# Binder replacements against the ribonuclease P protein component

The target was the ribonuclease P protein component: MPCAYTRQKRLTKTGEFNRVFLARNRIQDRLFSLVYAISDQERARLGLAIAKKNLRRAVDRNRVKRLTRESFRQSWGDLPALDIVVLAKKEVRLASNKQIFQSLESFWQKLMGK

The starting minibinder was: NDWWEGLSEEEKEMQAALGVIAAAGGARARHKKKYGDSPDYKRLHRLLMKIFDAGEYDDKDIRDLRRALKRFVRWVESQ

Modelled complex:
């Protein structure tokens, strides 16, 4: 019992560490959640993750991928050297191209300190 | 932390995997070679890079990430 309780507390502490770290290094809106960290590279890098269950059609996933990568590419030269992961929320399925670009541009501005 | 409790279990697992990679990267100069020797770190990192390359993931990817994360934590504890 004490050993099992101690292991349970260690797993809880690991989960609490991730929650605290991510709370400081996360921004979000209705369409996306971004997680970022200081990179060991000189320029920003993009990771993208779309849950297939949130966008069942490949054409919809490909649209979001293209828009996100293009938006990132346009801001890449001005972004600080962060590793940035973009997590698409299910609400992105019904968003227009304009709404997606406006959301992503807002995120890049926040990461630039604006 | 209310934002964490609002995440789905899938989102929590993806965030936890990202946290491990970010923490290992943050200590990269000091610990990169040590953590890089772990097969479970290598698999976790490879699974994430595959997801980011494709830009998408399914439930199997999340199960694979969860398994690799648990094994990496156990590896760290055994060092």
């Amino acid at each position: 019992m004490p050993c099992a309780y101690t292991r349970q507390k260690r797993l809880t502490k690991t989960g609490e560490f991730n929650r605290v770290f991510l709370a400081r290094n996360r921004i979000q809106d209705r369409l996306f959640s971004l997680v970022y960290a200081i990179s060991d590279q000189e320029r920003a890098r993009l990771g993208l993750a779309i849950a297939k269950k949130n966008l069942r059609r490949a054409v919809d996933r490909n649209r979001v991928k293209r828009l996100t990568r293009e938006s990132f590419r346009q801001s890449w030269g001005d972004l600080p050297a962060l590793d940035i992961v973009v997590l698409a929320k299910k609400e992105v399925r019904l968003a227009s191209n304009k709404q997606i670009f406006q959301s992503l541009e807002s995120f890049w501005q926040k990461l630039m300190g604006k | 932390n209310d934002w964490w409790e609002g995440l789905s279990e899938e989102e929590k697992e993806m965030q936890a995997a990202l946290g491990v990679i970010a923490a290992a990267g943050g200590a990269r100069a000091r610990h990169k070679k040590k953590y890089g020797d772990s097969p479970d770190y290598k698999r976790l990192h490879r699974l994430l890079m595959k997801i980011f390359d494709a830009g998408e993931y399914d439930d199997k990817d999340i199960r694979d990430l969860r398994r690799a994360l648990k094994r990496f934590v156990r590896w760290v504890e055994s060092q």

All structures and binding effects here were computed, not measured.

## The acidic loop and first helix

Round 1 put leucine in place of binder Arg28 and aspartate in place of Glu56. The model suggested that these replacements left affinity higher than before, and the variant became the baseline. Asp56 kept the salt bridges to target Arg61 and Lys65 and still touched Lys52, though without that salt bridge. A shorter acid evidently suited this basic patch. Position 28 had no stable contact either way, but the binder shifted, so neither replacement can take sole credit.

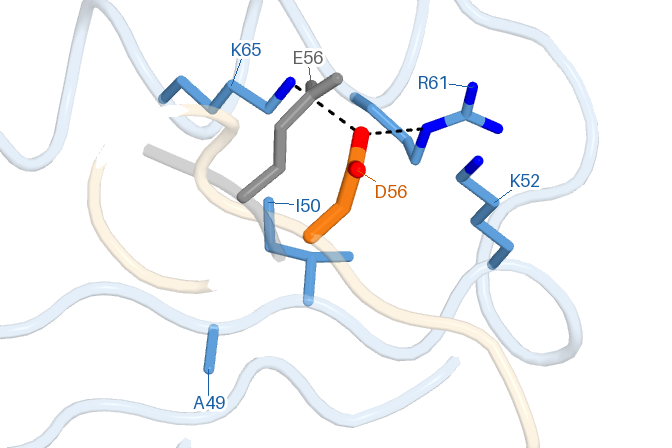
Aspartate in place of Glu56, with the old side chain gray, the new orange, and target residues including Lys52, Arg61 and Lys65 blue. Dashes in these pictures mark polar contacts in a single prediction; only those that persist from model to model count as bonds in the text.

Round 2 tried isoleucine in place of Met14, leucine in place of Glu77 and histidine in place of Gln79. Here was the deal: predicted binding was worse. Met14 had rested against target Leu87 and Lys89, whereas the shorter, branched isoleucine only grazed Ala49 and Leu87. The other two positions stayed off the interface.

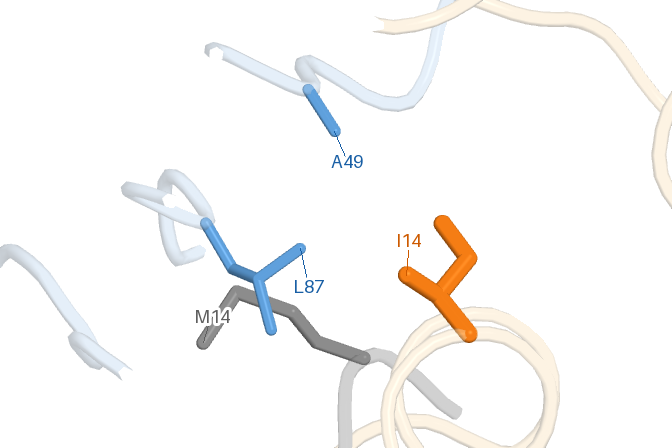
Isoleucine in place of Met14 near target Ala49 and Leu87, with the old binder overlaid on the new pose.

Round 3 used valine in place of Met14 and serine in place of Ala22. Modelled affinity was lower than the baseline's. Valine lost methionine's packing and merely brushed target Asn54, suggesting that reach mattered here. Position 22 traded a faint contact with target Val35 for one with Phe21.

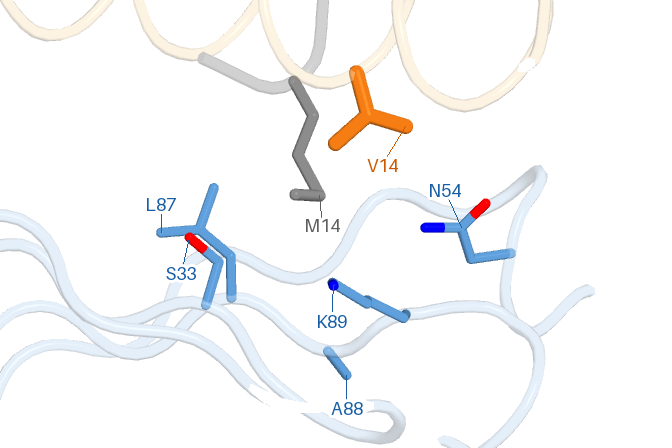
Valine in place of Met14, with target Asn54, Leu87 and Lys89.

## The loop along target Ile50

Round 4 combined serine in place of Ala29, tyrosine in place of Asp56 and alanine in place of Tyr57. The predicted interaction suffered badly. No reliable complex emerged, but the replacements removed both the acid paired with target Arg61 and Lys65 and the ring covering target Ala49, Ile50, Ala51 and Leu87. Either loss could have been costly.

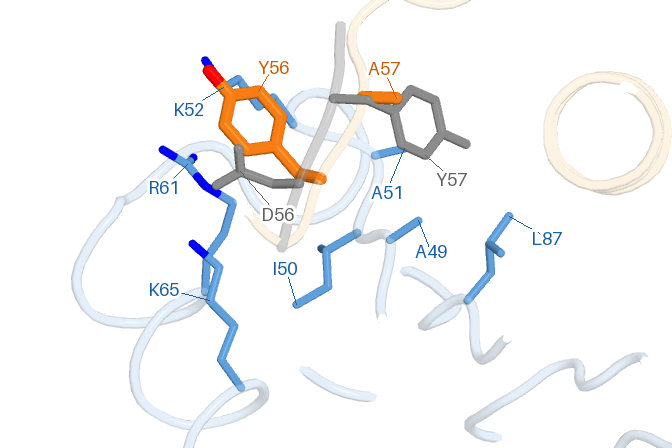
Tyrosine in place of Asp56 and alanine in place of Tyr57, overlaid on the earlier pose by target Ile50, Arg61 and Lys65.

In round 5, with glutamine in place of Ala23 and methionine in place of Gly55, computed affinity moved sharply downward. Met55 kept the backbone hydrogen bond to target Ile50 and added packing against Lys65, while position 23 had no lasting contact. Those contacts do not explain the drop, though the binder shifted and the loop may have needed glycine's backbone freedom.

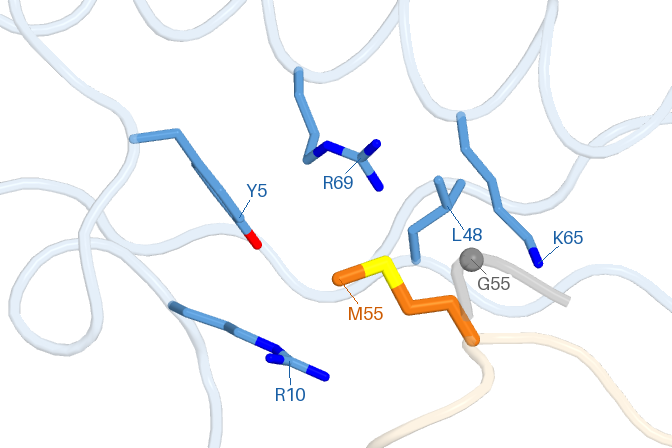
Methionine in place of Gly55, with target Leu48, Lys65 and Arg69.

## The helices and adjoining loop

Round 6 put histidine in place of Gln15, valine in place of Leu18 and proline in place of Asp59. The model suggested this left affinity lower. His15 hydrogen-bonded to target Arg26 instead of Ser33, the smaller Val18 touched target Leu22 instead of Val85, and proline removed a salt bridge to target Lys53.

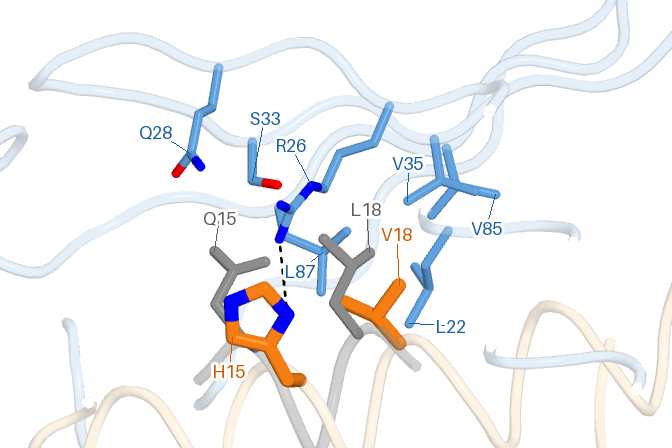
Valine in place of Leu18 and histidine in place of Gln15, with target Arg26, Val35 and Val85.

Round 7 tried arginine in place of Ala22 and tyrosine in place of Phe52. The upshot was worse predicted binding. Arg22 hydrogen-bonded to the backbone of target Phe21, and the ring at 52 left target Gly47 and Val85 for Thr14, Phe17, Asn18 and Phe21. These gains apparently did not offset the rearrangement, which separated binder Met14 from target Lys89.

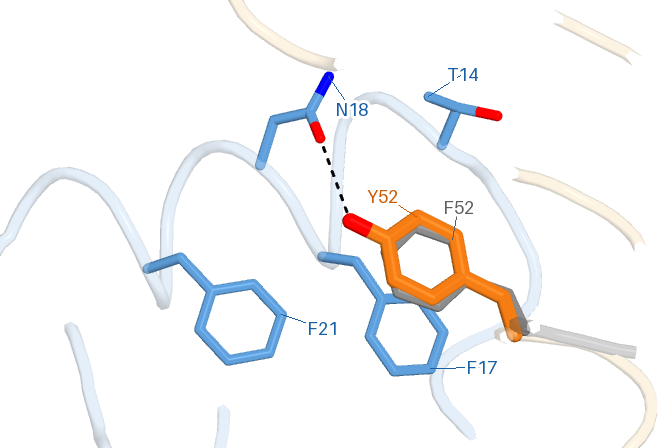
Tyrosine in place of Phe52 by target Phe17, Asn18 and Phe21, with the old binder overlaid on the new pose.

Round 8 used glycine in place of Ala29 and leucine in place of Arg30. Compared with the baseline, predicted affinity was lower. Only a glancing contact between Ala29 and target Asp40 was lost directly, but binder Met14 and Gln15 also lost contacts. Glycine may have loosened their helix.

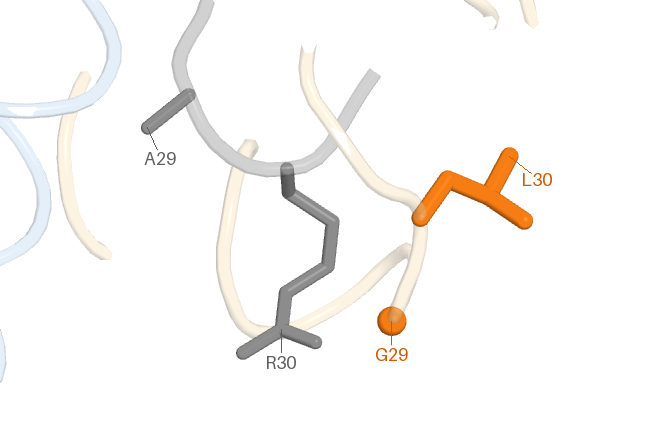
Glycine in place of Ala29 and leucine in place of Arg30, with the old binder overlaid on the new pose.

Round 9 paired leucine in place of Phe52 with asparagine in place of Tyr57. The modelled interaction suffered greatly. Asn57 kept the backbone hydrogen bonds to target Ile50 and Lys52 but lost all the ring's packing, which suggests that backbone pairing alone was insufficient. Position 52 also moved from target Gly47 and Val85 to Phe17.

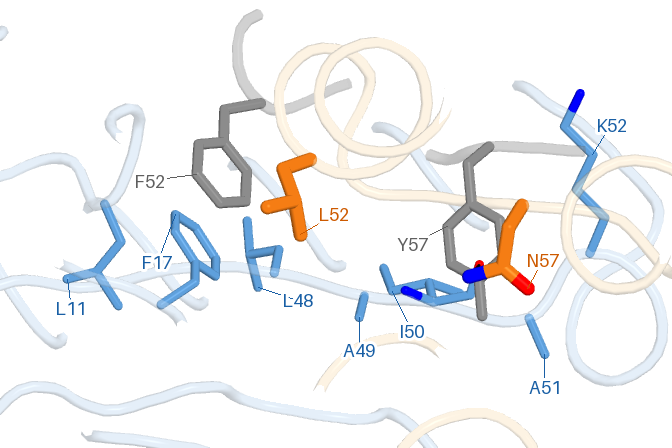
Asparagine in place of Tyr57 and leucine in place of Phe52, with target Phe17, Ala49 and Ile50.

In round 10, with phenylalanine in place of Leu18, leucine in place of Tyr57 and asparagine in place of Asp59, expected affinity moved far downward. The model could not place this binder confidently. The ring at 57 and the charge facing target Lys53 were gone, and the residue facing target Val35, Val85 and Leu87 was larger, but these effects could not be separated.

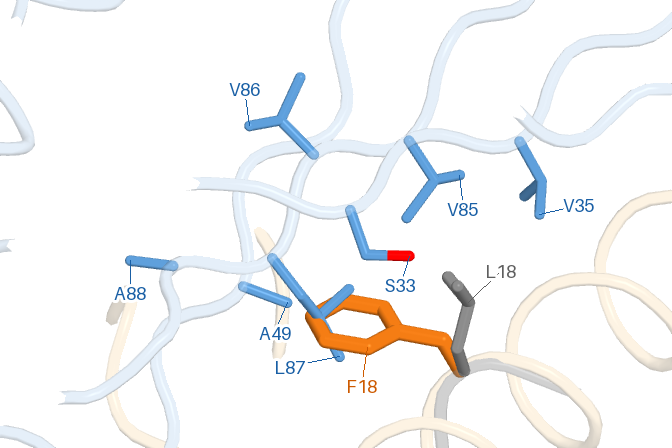
Phenylalanine in place of Leu18, overlaid on the earlier pose by target Val35, Val85 and Leu87.

## The binder's N-terminal region

Round 11 put leucine in place of Glu10, lysine in place of Ile21 and aspartate in place of Glu77. The model suggested this left affinity far lower, and it gave no dependable structure. Glu10 had formed a salt bridge with target Lys90, and Ile21 had leaned on target Val85. Losing that pairing while putting a charge against a nonpolar surface was a plausible cause.

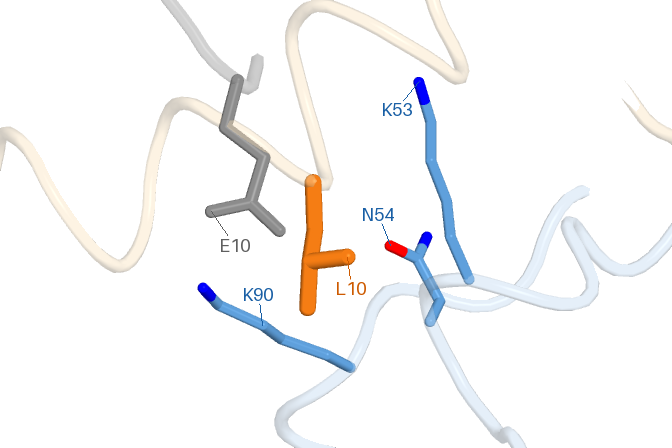
Leucine in place of Glu10, overlaid on the earlier pose by target Lys53, Asn54 and Lys90.

Round 12 tried tyrosine in place of Glu10 and proline in place of Ser78. The deal here was weaker predicted binding. Tyr10 touched target Lys90 and hydrogen-bonded to target Asn54, but could not keep the salt bridge. Position 78 lay off the interface, although proline could have disturbed the helix end.

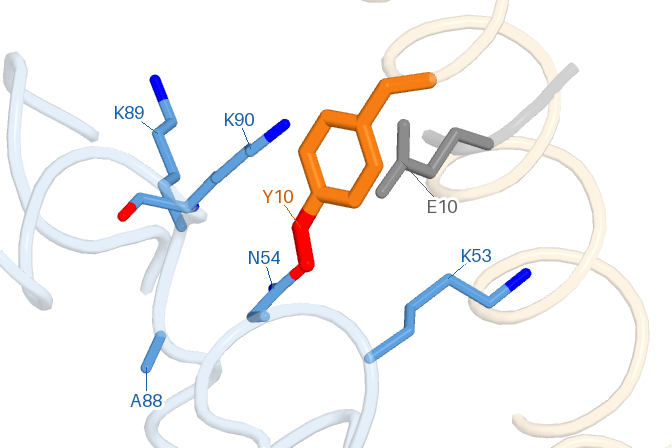
Tyrosine in place of Glu10, with target Asn54 and Lys90.

Round 13 used alanine in place of Glu10, proline in place of Leu18 and phenylalanine in place of Tyr57. Computed affinity came out below the baseline's. Ala10 lost the bridge to target Lys90, and Pro18, a poor helix former, retained only target Leu87. Phe57 preserved the backbone bonds and most of tyrosine's packing, so the other two were likelier culprits.

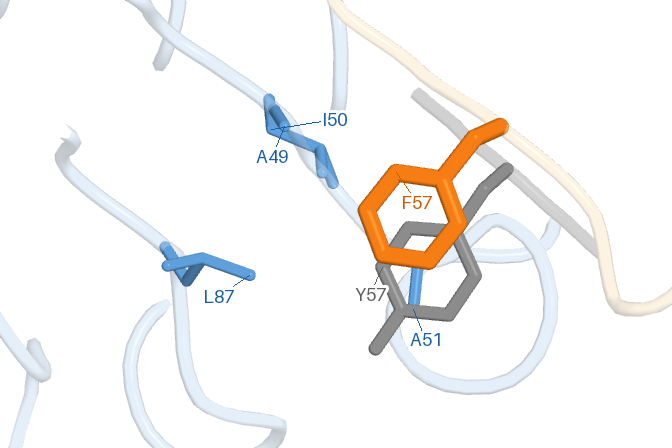
Phenylalanine in place of Tyr57, with target Ala49, Ile50, Ala51 and Leu87.

Round 14 combined proline in place of Trp3, tyrosine in place of His31 and arginine in place of Glu77. The predicted interaction suffered. Trp3 had lain against target Arg26, a good partner for an aromatic ring, whereas proline met target Arg24. The other replacements made no stable contacts, and the shifted binder's Leu18 and Phe52 left target Val85.

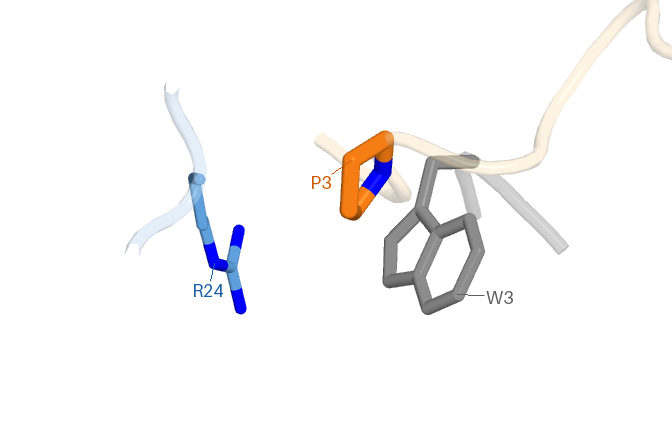
Proline in place of Trp3 by target Arg24, with the old binder overlaid on the new pose.

In round 15, with asparagine in place of Met14 and histidine in place of both Lys34 and Ala54, modelled affinity moved downward. Asn14 exchanged packing against target Leu87 and Lys89 for a hydrogen bond to target Asn54, probably a poor trade. His54 kept the backbone bond to target Lys65, and position 34 stayed out of contact.

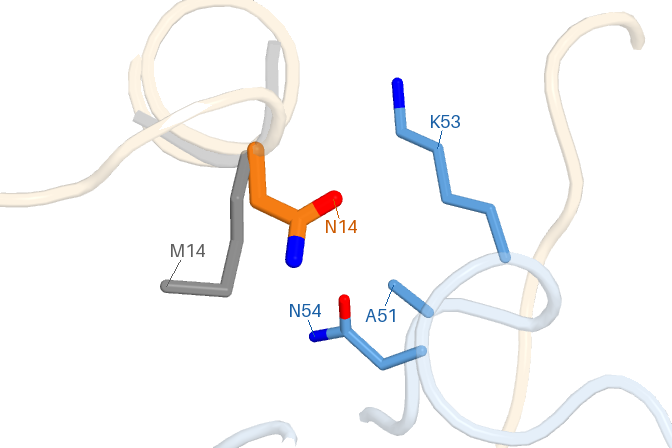
Asparagine in place of Met14 by target Lys53 and Asn54, with the old binder overlaid on the new pose.

## The hydrophobic patch and its flanks

Round 16 put phenylalanine in place of Leu18, histidine in place of Phe52 and asparagine in place of Asp53. The model suggested this left affinity higher, and all three joined the baseline. Phe18 kept target Val35 and Val85, gave up Leu87, and reached Phe17, Val20 and Phe21, spanning the target's sheet and helix. His52 settled against target Phe17, and Asn53 had no stable contact. Binder Glu11 took over target Arg26 and Ser33 from binder Gln15.

The larger ring plausibly filled this nonpolar patch better, though it was never tested alone. Its presence here suggests that round 10 fared badly because of the accompanying replacements, or that Phe18 needed these partners.

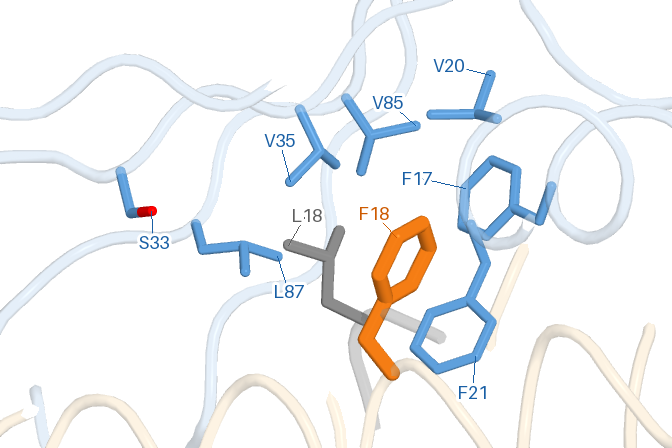
Phenylalanine in place of Leu18, with target Phe17, Val20, Phe21, Val35 and Val85.

Round 17 tried lysine in place of Glu11, isoleucine in place of Phe18 and proline in place of Asp56. The upshot was far worse predicted binding than the new baseline, with no trustworthy pose. Lysine reversed the charge facing target Arg26, isoleucine removed the ring from the hydrophobic patch, and proline eliminated the acid serving target Arg61 and Lys65. Any of these could have contributed.

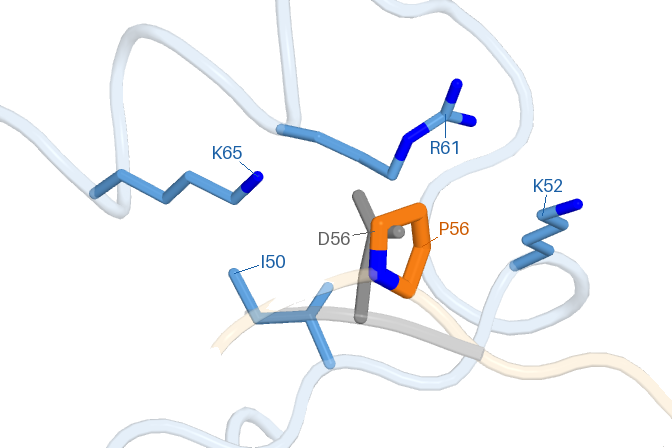
Proline in place of Asp56, with target Ile50, Lys52, Arg61 and Lys65.

## What this target wants

The best design came from round 16, retained the round 1 replacements, and was predicted to bind far better than the start: NDWWEGLSEEEKEMQAAFGVIAAAGGALARHKKKYGDSPDYKRLHRLLMKIHNAGDYDDKDIRDLRRALKRFVRWVESQ

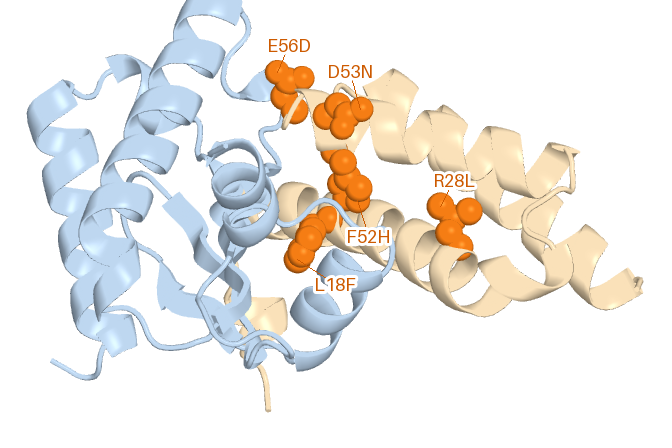
The final complex, with the target pale blue, the binder pale orange and side chains differing from the start as orange spheres.

The predictions favored a binder loop whose backbone paired with target Ile50 and Lys52, carrying glycine at 55, an acid at 56 for target Arg61 and Lys65, and an aromatic ring at 57. On the first helix, they favored long, flexible Met14 against target Leu87 and Lys89, plus Phe18 and nonpolar Ile21 around target Phe17, alongside His52 from the second helix. At the edges of the best design, binder Trp3 and Glu11 met target Arg26, binder Glu13 and Asp59 paired with target Lys53, and binder Glu10 met target Lys89 and Lys90.

The predictions disfavored variants that shortened Met14, replaced Gly55, lost the ring at 57, removed acids facing the target's basic rim, or put lysine at 21, proline at 18 or glycine at 29. Since every round changed several residues, each single-position preference remains an inference.